# A nanobody against a cnidarian restricted protein

Our target was a cnidarian restricted protein from Clytia hemisphaerica, possibly just one domain of it.

Target sequence: KSVELMTNTGVKVMTTTMAQAKVCKSAGQAVTYLMKRMYTLQRLANSTLSETSELGYEQLPEDETLAIQGFAICTLRNADGNLLTNAYLNHLMHSVCGQARFYLLNNKKWKVKLEEGRMR

We began with a 121-residue nanobody, for which the model found no reliable way of sitting on the target.

Starting sequence: EVQLVESGGGLVQAGGSLRLSCAASGRTDDISLTGWFRQAPGKERTFVARIWWNLSIPYYADSVKGRFTISRDNAKNTVYLQMNSLKPEDTAIYYCAAILFDRGGYDTKYWGQGTQVTVSS

A model of the two together, with the target as the first chain:
């Protein structure tokens, strides 16, 4: 089953994915988890949030990235003590793409800590 | 601490082919990504092709897809750009780059000196 991540965005995730994102201990964990469930490792490693990229990365769909940010602001407010602004979340999402690049090239398993067990 | 040396540039007629080479030396164990970029006269350097060092998975700019092929020789720390069906618009200085990503999300970029490719009508 799928639900809209943010009302009126058309961006959908599995209900189990949304439920897990809501119980993450931090905005970082939640945003990272959402991105890993919405995009493959290879897709993230070749992506950026910026419209242009020196290295030829493709911009992630803006409607999807805005939906993730809206979800975090509306649902995860102050869960980890960080100020949840669009600027902070944009930086966080950029970092997820950078970490994807590191993991893709260094033969490390691409895992969110909350997923090491099977999803139930 | 990574050195890159390009070779294989030159003058060629439209429709022709060239093969560029980029030999990497120094601390090559940590190279994550290599690629080719080009700078046409009066323009900024733009992406042409890249290849993930350990996975040999290539990516191309739309303007060169189907005509250019990037590849890697694992044994020689060398990356190649095979350029077929060349057009005058491909005229540029071609630069090799090596990129190292760290766990913190930072990259370090090394550039070669460039090699001139000129495509005449």
């Amino acid at each position: 089953k799928s639900v809209e991540l943010m009302t009126n965005t058309g961006v959908k995730v599995m209900t189990t994915t949304m439920a897990q994102a809501k119980v993450c201990k931090s905005a970082g964990q939640a945003v990272t988890y959402l991105m890993k469930r919405m995009y493959t490792l290879q897709r993230l490693a070749n992506s950026t949030l910026s419209e242009t990229s020196e290295l030829g990365y493709e911009q992630l769909p803006e409607d999807e990235t805005l939906a993730i940010q809206g979800f975090a602001i509306c649902t995860l407010r102050n869960a980890d003590g960080n100020l949840l602004t669009n600027a902070y979340l944009n930086h966080l999402m950029h970092s997820v793409c950078g970490q994807a690049r590191f993991y893709l090239l260094n033969n490390k398993k691409w895992k969110v800590k909350l997923e090491e067990g099977r999803m139930r | 601490e990574v050195q890159l040396v390009e070779s294989g540039g030159g003058l060629v007629q439209a429709g022709g082919s060239l093969r560029l080479s980029c030999a990497a030396s120094g601390r090559t164990d940590d190279i994550s990504l290599t690629g080719w970029f080009r700078q046409a006269p009066g323009k900024e350097r733009t992406f042409v092709a890249r290849i993930w060092w350990n996975l040999s998975i290539p990516y191309y700019a739309d303007s060169v897809k189907g005509r250019f092929t990037i590849s890697r020789d694992n044994a020689k720390n060398t990356v190649y750009l095979q350029m077929n069906s060349l057009k005058p618009e491909d005229t540029a200085i071609y630069y090799c780059a090596a990129i190292l990503f760290d766990r913190g999300g930072y990259d370090t970029k090394y550039w070669g000196q460039g090699t001139q490719v000129t495509v005449s009508s």

Nothing here was measured: every structure and every outcome is a prediction. Residues are numbered sequentially along each chain, without an antibody numbering scheme. Substitutions always refer to the binder, and each design was compared with its parent, the best design up to that point.

## The binding loops

The first design, R103P/G104S, scored below the parent. It took a charge and some backbone freedom out of CDR3. Neither version had a dependable placement, so contacts could not explain the difference.

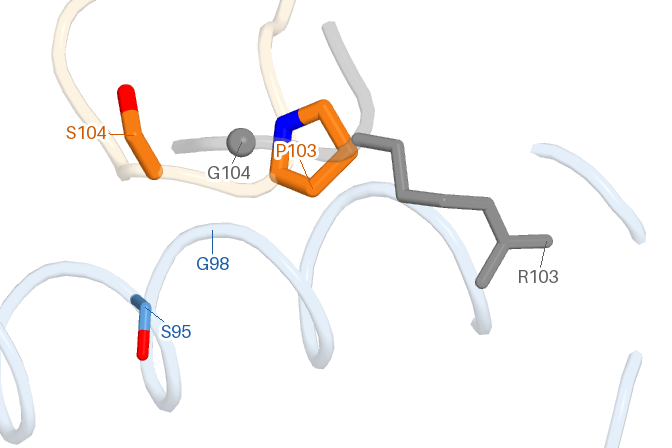
R103P/G104S near target S95 and G98, with the old binder overlaid on the new pose; in close-ups, old side chains are gray, new ones orange and target residues blue. Only one of the repeated predictions is pictured each time, with dashes for its possible hydrogen bonds; the text goes by what most predictions agree on, which may be fewer bonds.

With L55F/Y59I/D102P/G104V, predicted affinity was lower. CDR2 and CDR3 both changed, the latter gaining a proline and losing a glycine, and the binder's position remained uncertain.

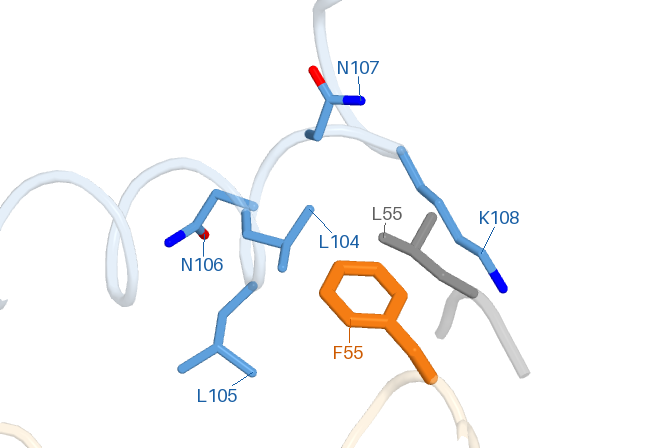
L55F with target L104, L105 and N106.

R103P/K109R was less likely to bind, by the model. It moved an arginine from one part of CDR3 to another, again without a clear interface to interpret.

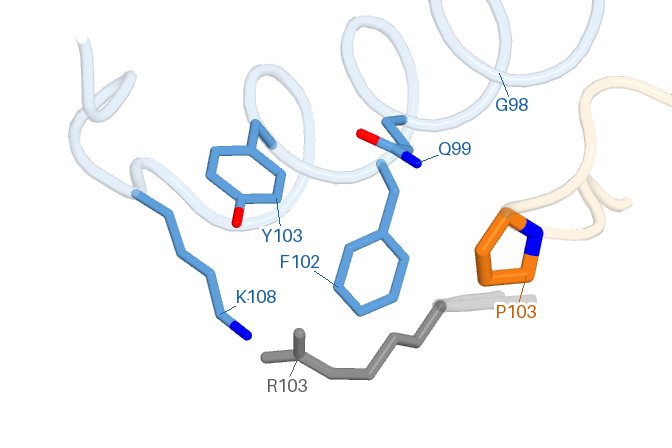
R103P with target Q99, F102 and Y103.

Next, S32A/W53V/I57L/F101I was predicted to bind more weakly. It touched all three loops and replaced two aromatic side chains with smaller aliphatic ones. The binder still had no settled site.

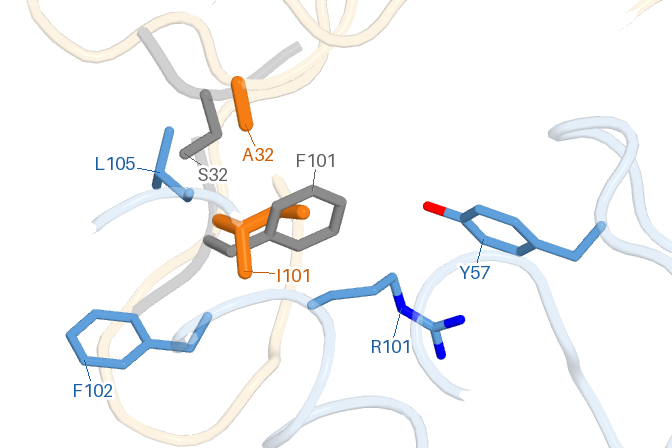
F101I and S32A with target Y57, R101, F102 and L105.

R50Y/F101D was predicted to be damaging. Losing an arginine in CDR2 and gaining an aspartate in CDR3 made the binder more negative, but the docking was too uncertain to say whether charge mattered.

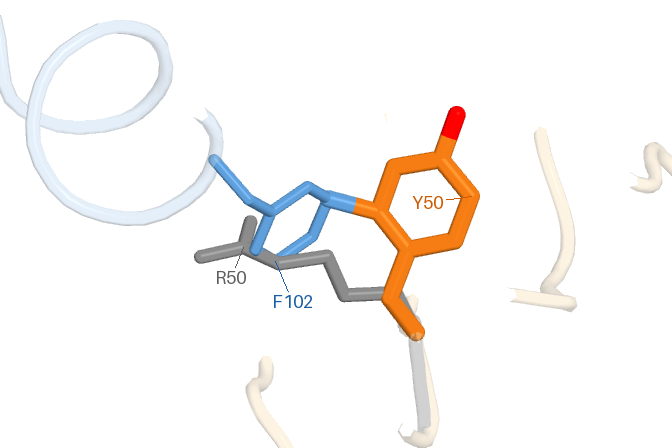
R50Y near target F102, with the old binder overlaid on the new pose.

G104S/D107E scored below the parent as well. These modest CDR3 changes added a small polar side chain and lengthened an acidic one, and the placement stayed unresolved.

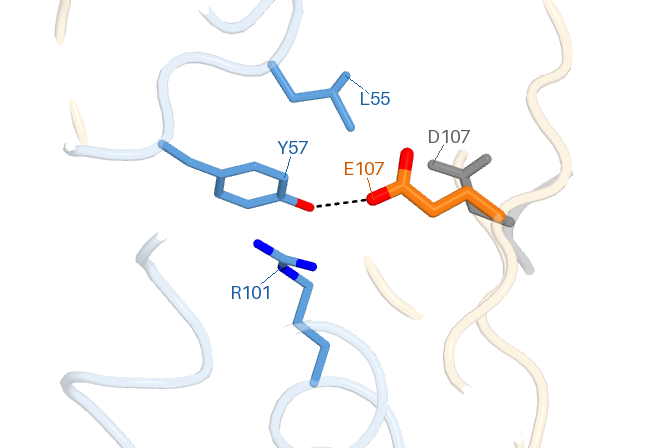
D107E with target L55, Y57 and R101.

For T34V/D107E, predicted affinity was also lower. Here the longer acid came with the loss of a hydroxyl in CDR1, and there were no trustworthy contacts to account for the result.

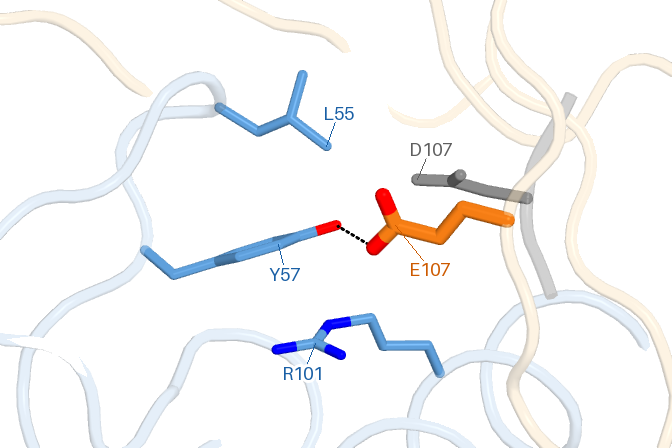
D107E in this design, with target L55, Y57 and R101.

## CDR1 and CDR3 at the target surface

S32N/K109R was predicted to bind more tightly and became the parent. The model now gave the binder a definite position. Binder N32 lay against target L105 and hydrogen-bonded to target N106, both helical residues, while binder R109 formed a salt bridge with E54 in a target loop.

Asparagine reaches farther than serine, and arginine offers a carboxylate a broader hydrogen-bonding group than lysine does. Either could have helped, but neither was tested alone, and K109R had already appeared beside R103P without a gain.

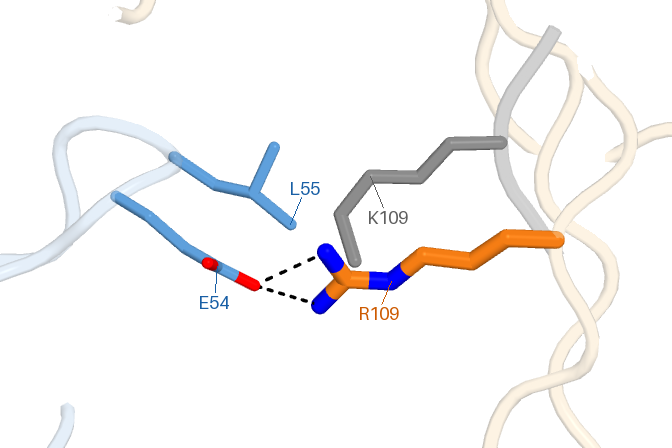
K109R with target E54 and L55.

L33V/R103I scored below this new parent. Binder L33 had only grazed target Y57, whereas binder R103 had rested against target F102 and Y103 and hydrogen-bonded to the latter. After the substitutions, the placement was uncertain again. Arginine can lie along aromatic rings and donate hydrogen bonds, and isoleucine cannot supply that polar contact. This made position 103 the likelier cause, although L33V could have contributed.

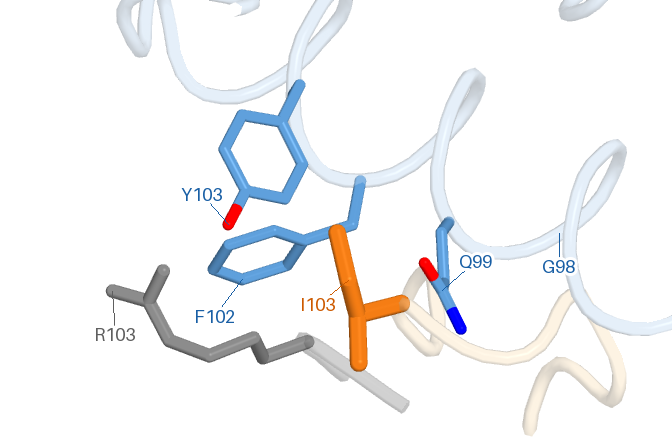
R103I overlaid on the parent's pose, with target Q99, F102 and Y103.

With the single substitution F101Y, predicted affinity was much higher, and it was carried forward. The binder's phenylalanine had nestled against target R101, F102 and L105. Tyrosine kept the contacts with R101 and F102, touched target G98 in place of L105, and added a hydrogen bond to target Y57. The likely lesson was that this site suits a ring that can lie against the helix while presenting a hydroxyl to the neighboring loop.

The surroundings adjusted too. Binder N32 switched its hydrogen bond from target N106 to the backbone of target R101. Binder Y59 met target L55 as binder F37 left it, and binder W52 lost touch with target N46. The gain belonged to F101Y, though not necessarily to its new hydrogen bond alone.

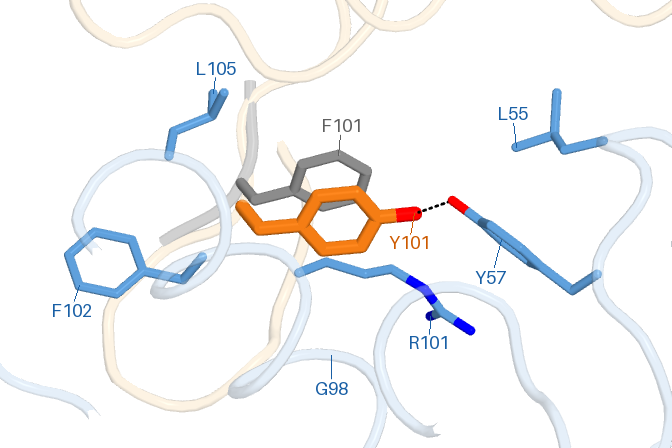
F101Y with target Y57, G98, R101, F102 and L105.

## CDR3 along the target helix

D102Y/R103P was predicted to be severely damaging. Binder D102 had only brushed target F102, but binder R103 had leaned on that ring and hydrogen-bonded to target Y103. The variant could no longer be placed reliably. Proline lacks arginine's reach and hydrogen-bond donors, and it constrains the backbone, so it was the more plausible culprit.

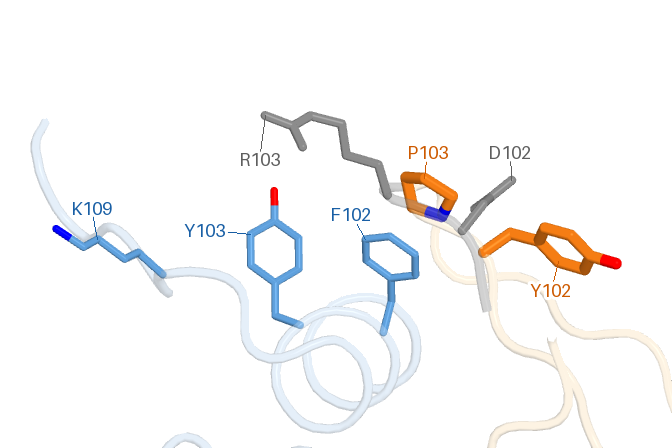
R103P and D102Y with target F102 and Y103.

R103P/G104S, now made on the improved parent, scored far below it. The same arginine contacts were given up, along with binder G104's faint contact with target S95 and Q99, and no stable arrangement emerged. Serine might have crowded a spot where the loop ran close to the helix, but the proline obscured its effect.

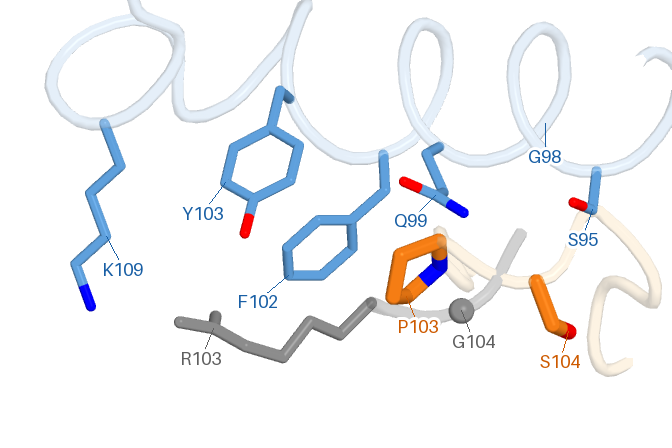
R103P/G104S overlaid on the parent's pose, with target S95, Q99, F102 and Y103.

I31Y/N54L/Y101L/G104Y was much less likely to bind, by the model. Binder I31 had made no persistent contact, and binder N54 and G104 only marginal ones. Binder Y101, however, had linked target Y57 with target G98, R101 and F102. Leucine offers neither the flat ring nor the hydroxyl, and a tyrosine at 104 demands far more room than glycine. Either might explain why the binder lost its defined position, and the other substitutions could not be cleared.

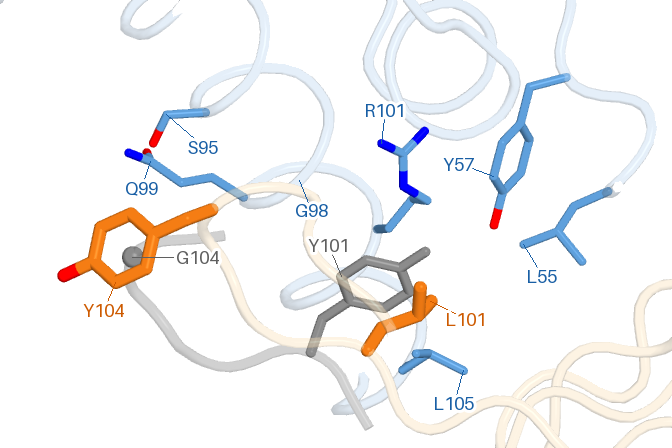
Y101L and G104Y with target Y57, S95, Q99 and R101.

Y101D/R103T/Y106A/R109V was predicted to bind far more weakly. In the parent, binder Y101, R103 and Y106 had hydrogen-bonded to target Y57, Y103 and H91 respectively, and binder R109 had paired with target E54. Every replacement was shorter, and the modelled complex became unreliable. Removing so much of CDR3's polar anchoring probably explained this, without revealing which anchor mattered most.

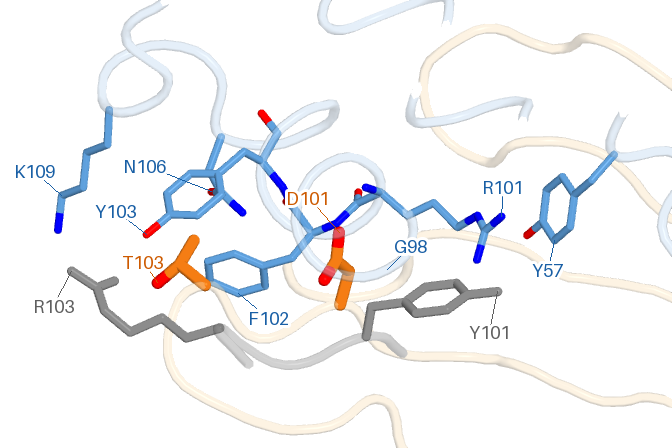
Y101D and R103T overlaid on the parent's pose, with target Y57, R101, F102 and Y103.

## CDR2 and the flanks of CDR3

For I99Y/Y106S, predicted affinity was much lower. This binder still had a defined position, and Y99 touched target L55 as isoleucine had. Binder S106, though, made no lasting contact, where tyrosine had hydrogen-bonded to target H91.

Elsewhere, binder F37, F47 and R50 gained contacts with target L55, G56 and N46 respectively. Binder N32, Y59 and Y101 lost theirs with target L105, L55 and G98. A bulkier residue at 99 may have shifted the interface, or serine may have been too short at 106. Either way, the new contacts did not make up the loss.

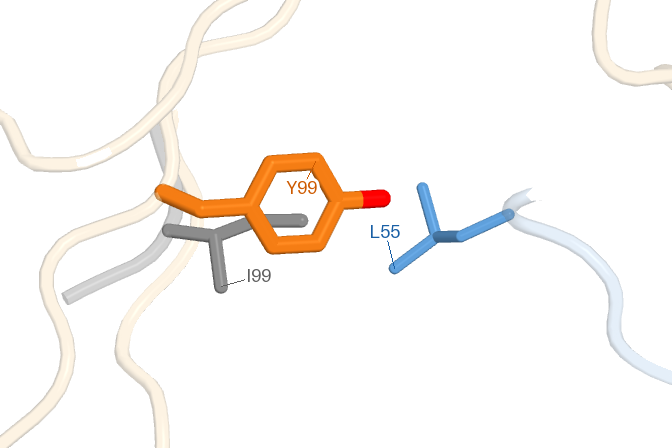
I99Y with target L55.

L55D/S56G/L100I/D102Y scored above the parent and replaced it. Binder L55 had touched target L104, and the aspartate gave that up. Binder positions 56 and 100 had no lasting contact before or after, and binder Y102 only skimmed target G98 and F102, much as aspartate had skimmed F102.

These local contacts did not explain the gain, which may have come from a slight reseating. Binder R50 now lay against target L55, and binder W52 regained target N46 while leaving target R101. Binder N32 returned its hydrogen bond from the target R101 backbone to target N106, and binder Y101 left target G98. No single substitution could take the credit, but D102Y was evidently tolerated in this company, which strengthened the earlier suspicion of R103P.

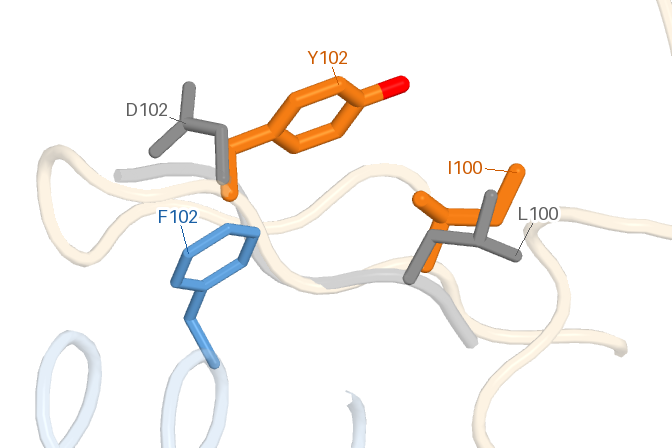
D102Y and L100I with target F102.

N54W/I99Y was predicted to bind much more weakly. Binder N54 had fitted against target L105, and binder I99 against target L55. With large aromatics at both positions, the model could not settle on a placement. Crowding was a reasonable inference, particularly as the other design with I99Y had also fallen sharply, though that substitution was never isolated.

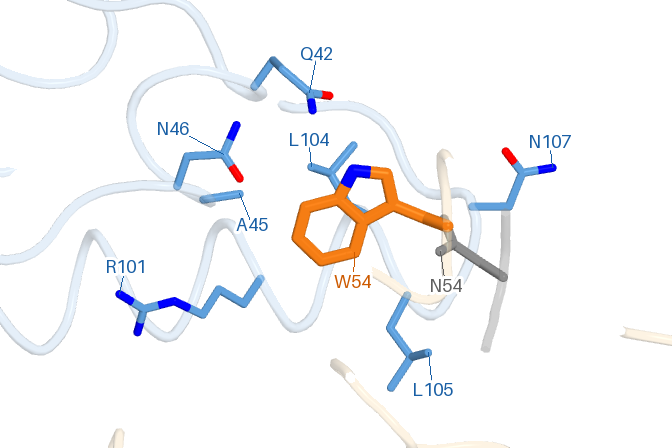
N54W with target N46, R101, L104 and L105.

## The interface as a whole

The best design overall carried S32N/L55D/S56G/L100I/F101Y/D102Y/K109R. It scored far above the start and had a confidently predicted interface.

Final sequence: EVQLVESGGGLVQAGGSLRLSCAASGRTDDINLTGWFRQAPGKERTFVARIWWNDGIPYYADSVKGRFTISRDNAKNTVYLQMNSLKPEDTAIYYCAAIIYYRGGYDTRYWGQGTQVTVSS

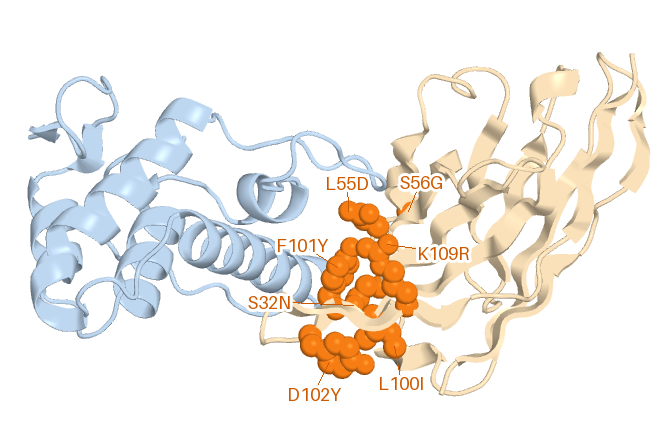
The final complex, with the target pale blue, the binder pale orange and side chains that differ from the start as orange spheres.

The predictions favored a binder that spans the target's loop from E54 to Y57 and its helical surface from S95 to N106. The clearest preference was for tyrosine at binder position 101, hydrogen-bonding to target Y57 with its ring against target R101, F102 and L105. Around it, the favored design had long, basic R103 at target F102 and Y103, R109 paired with target E54, and the amide of N32 at target L105 and N106. Tiny G104 made a backbone hydrogen bond to target S95.

The target's leucines supplied much of the packing. Binder F47, R50, Y59 and I99 gathered around target L55, with R50 also hydrogen-bonding to its backbone. Binder W52 covered target N46, L104 and L105, and compact N54 also met target L105.

The predictions argued against replacing binder R103, especially with proline, losing the ring at 101, shortening Y106, or enlarging positions 54, 99 and 104. Those warnings all came from combined substitutions, so they were less certain than the preference for tyrosine over phenylalanine at 101.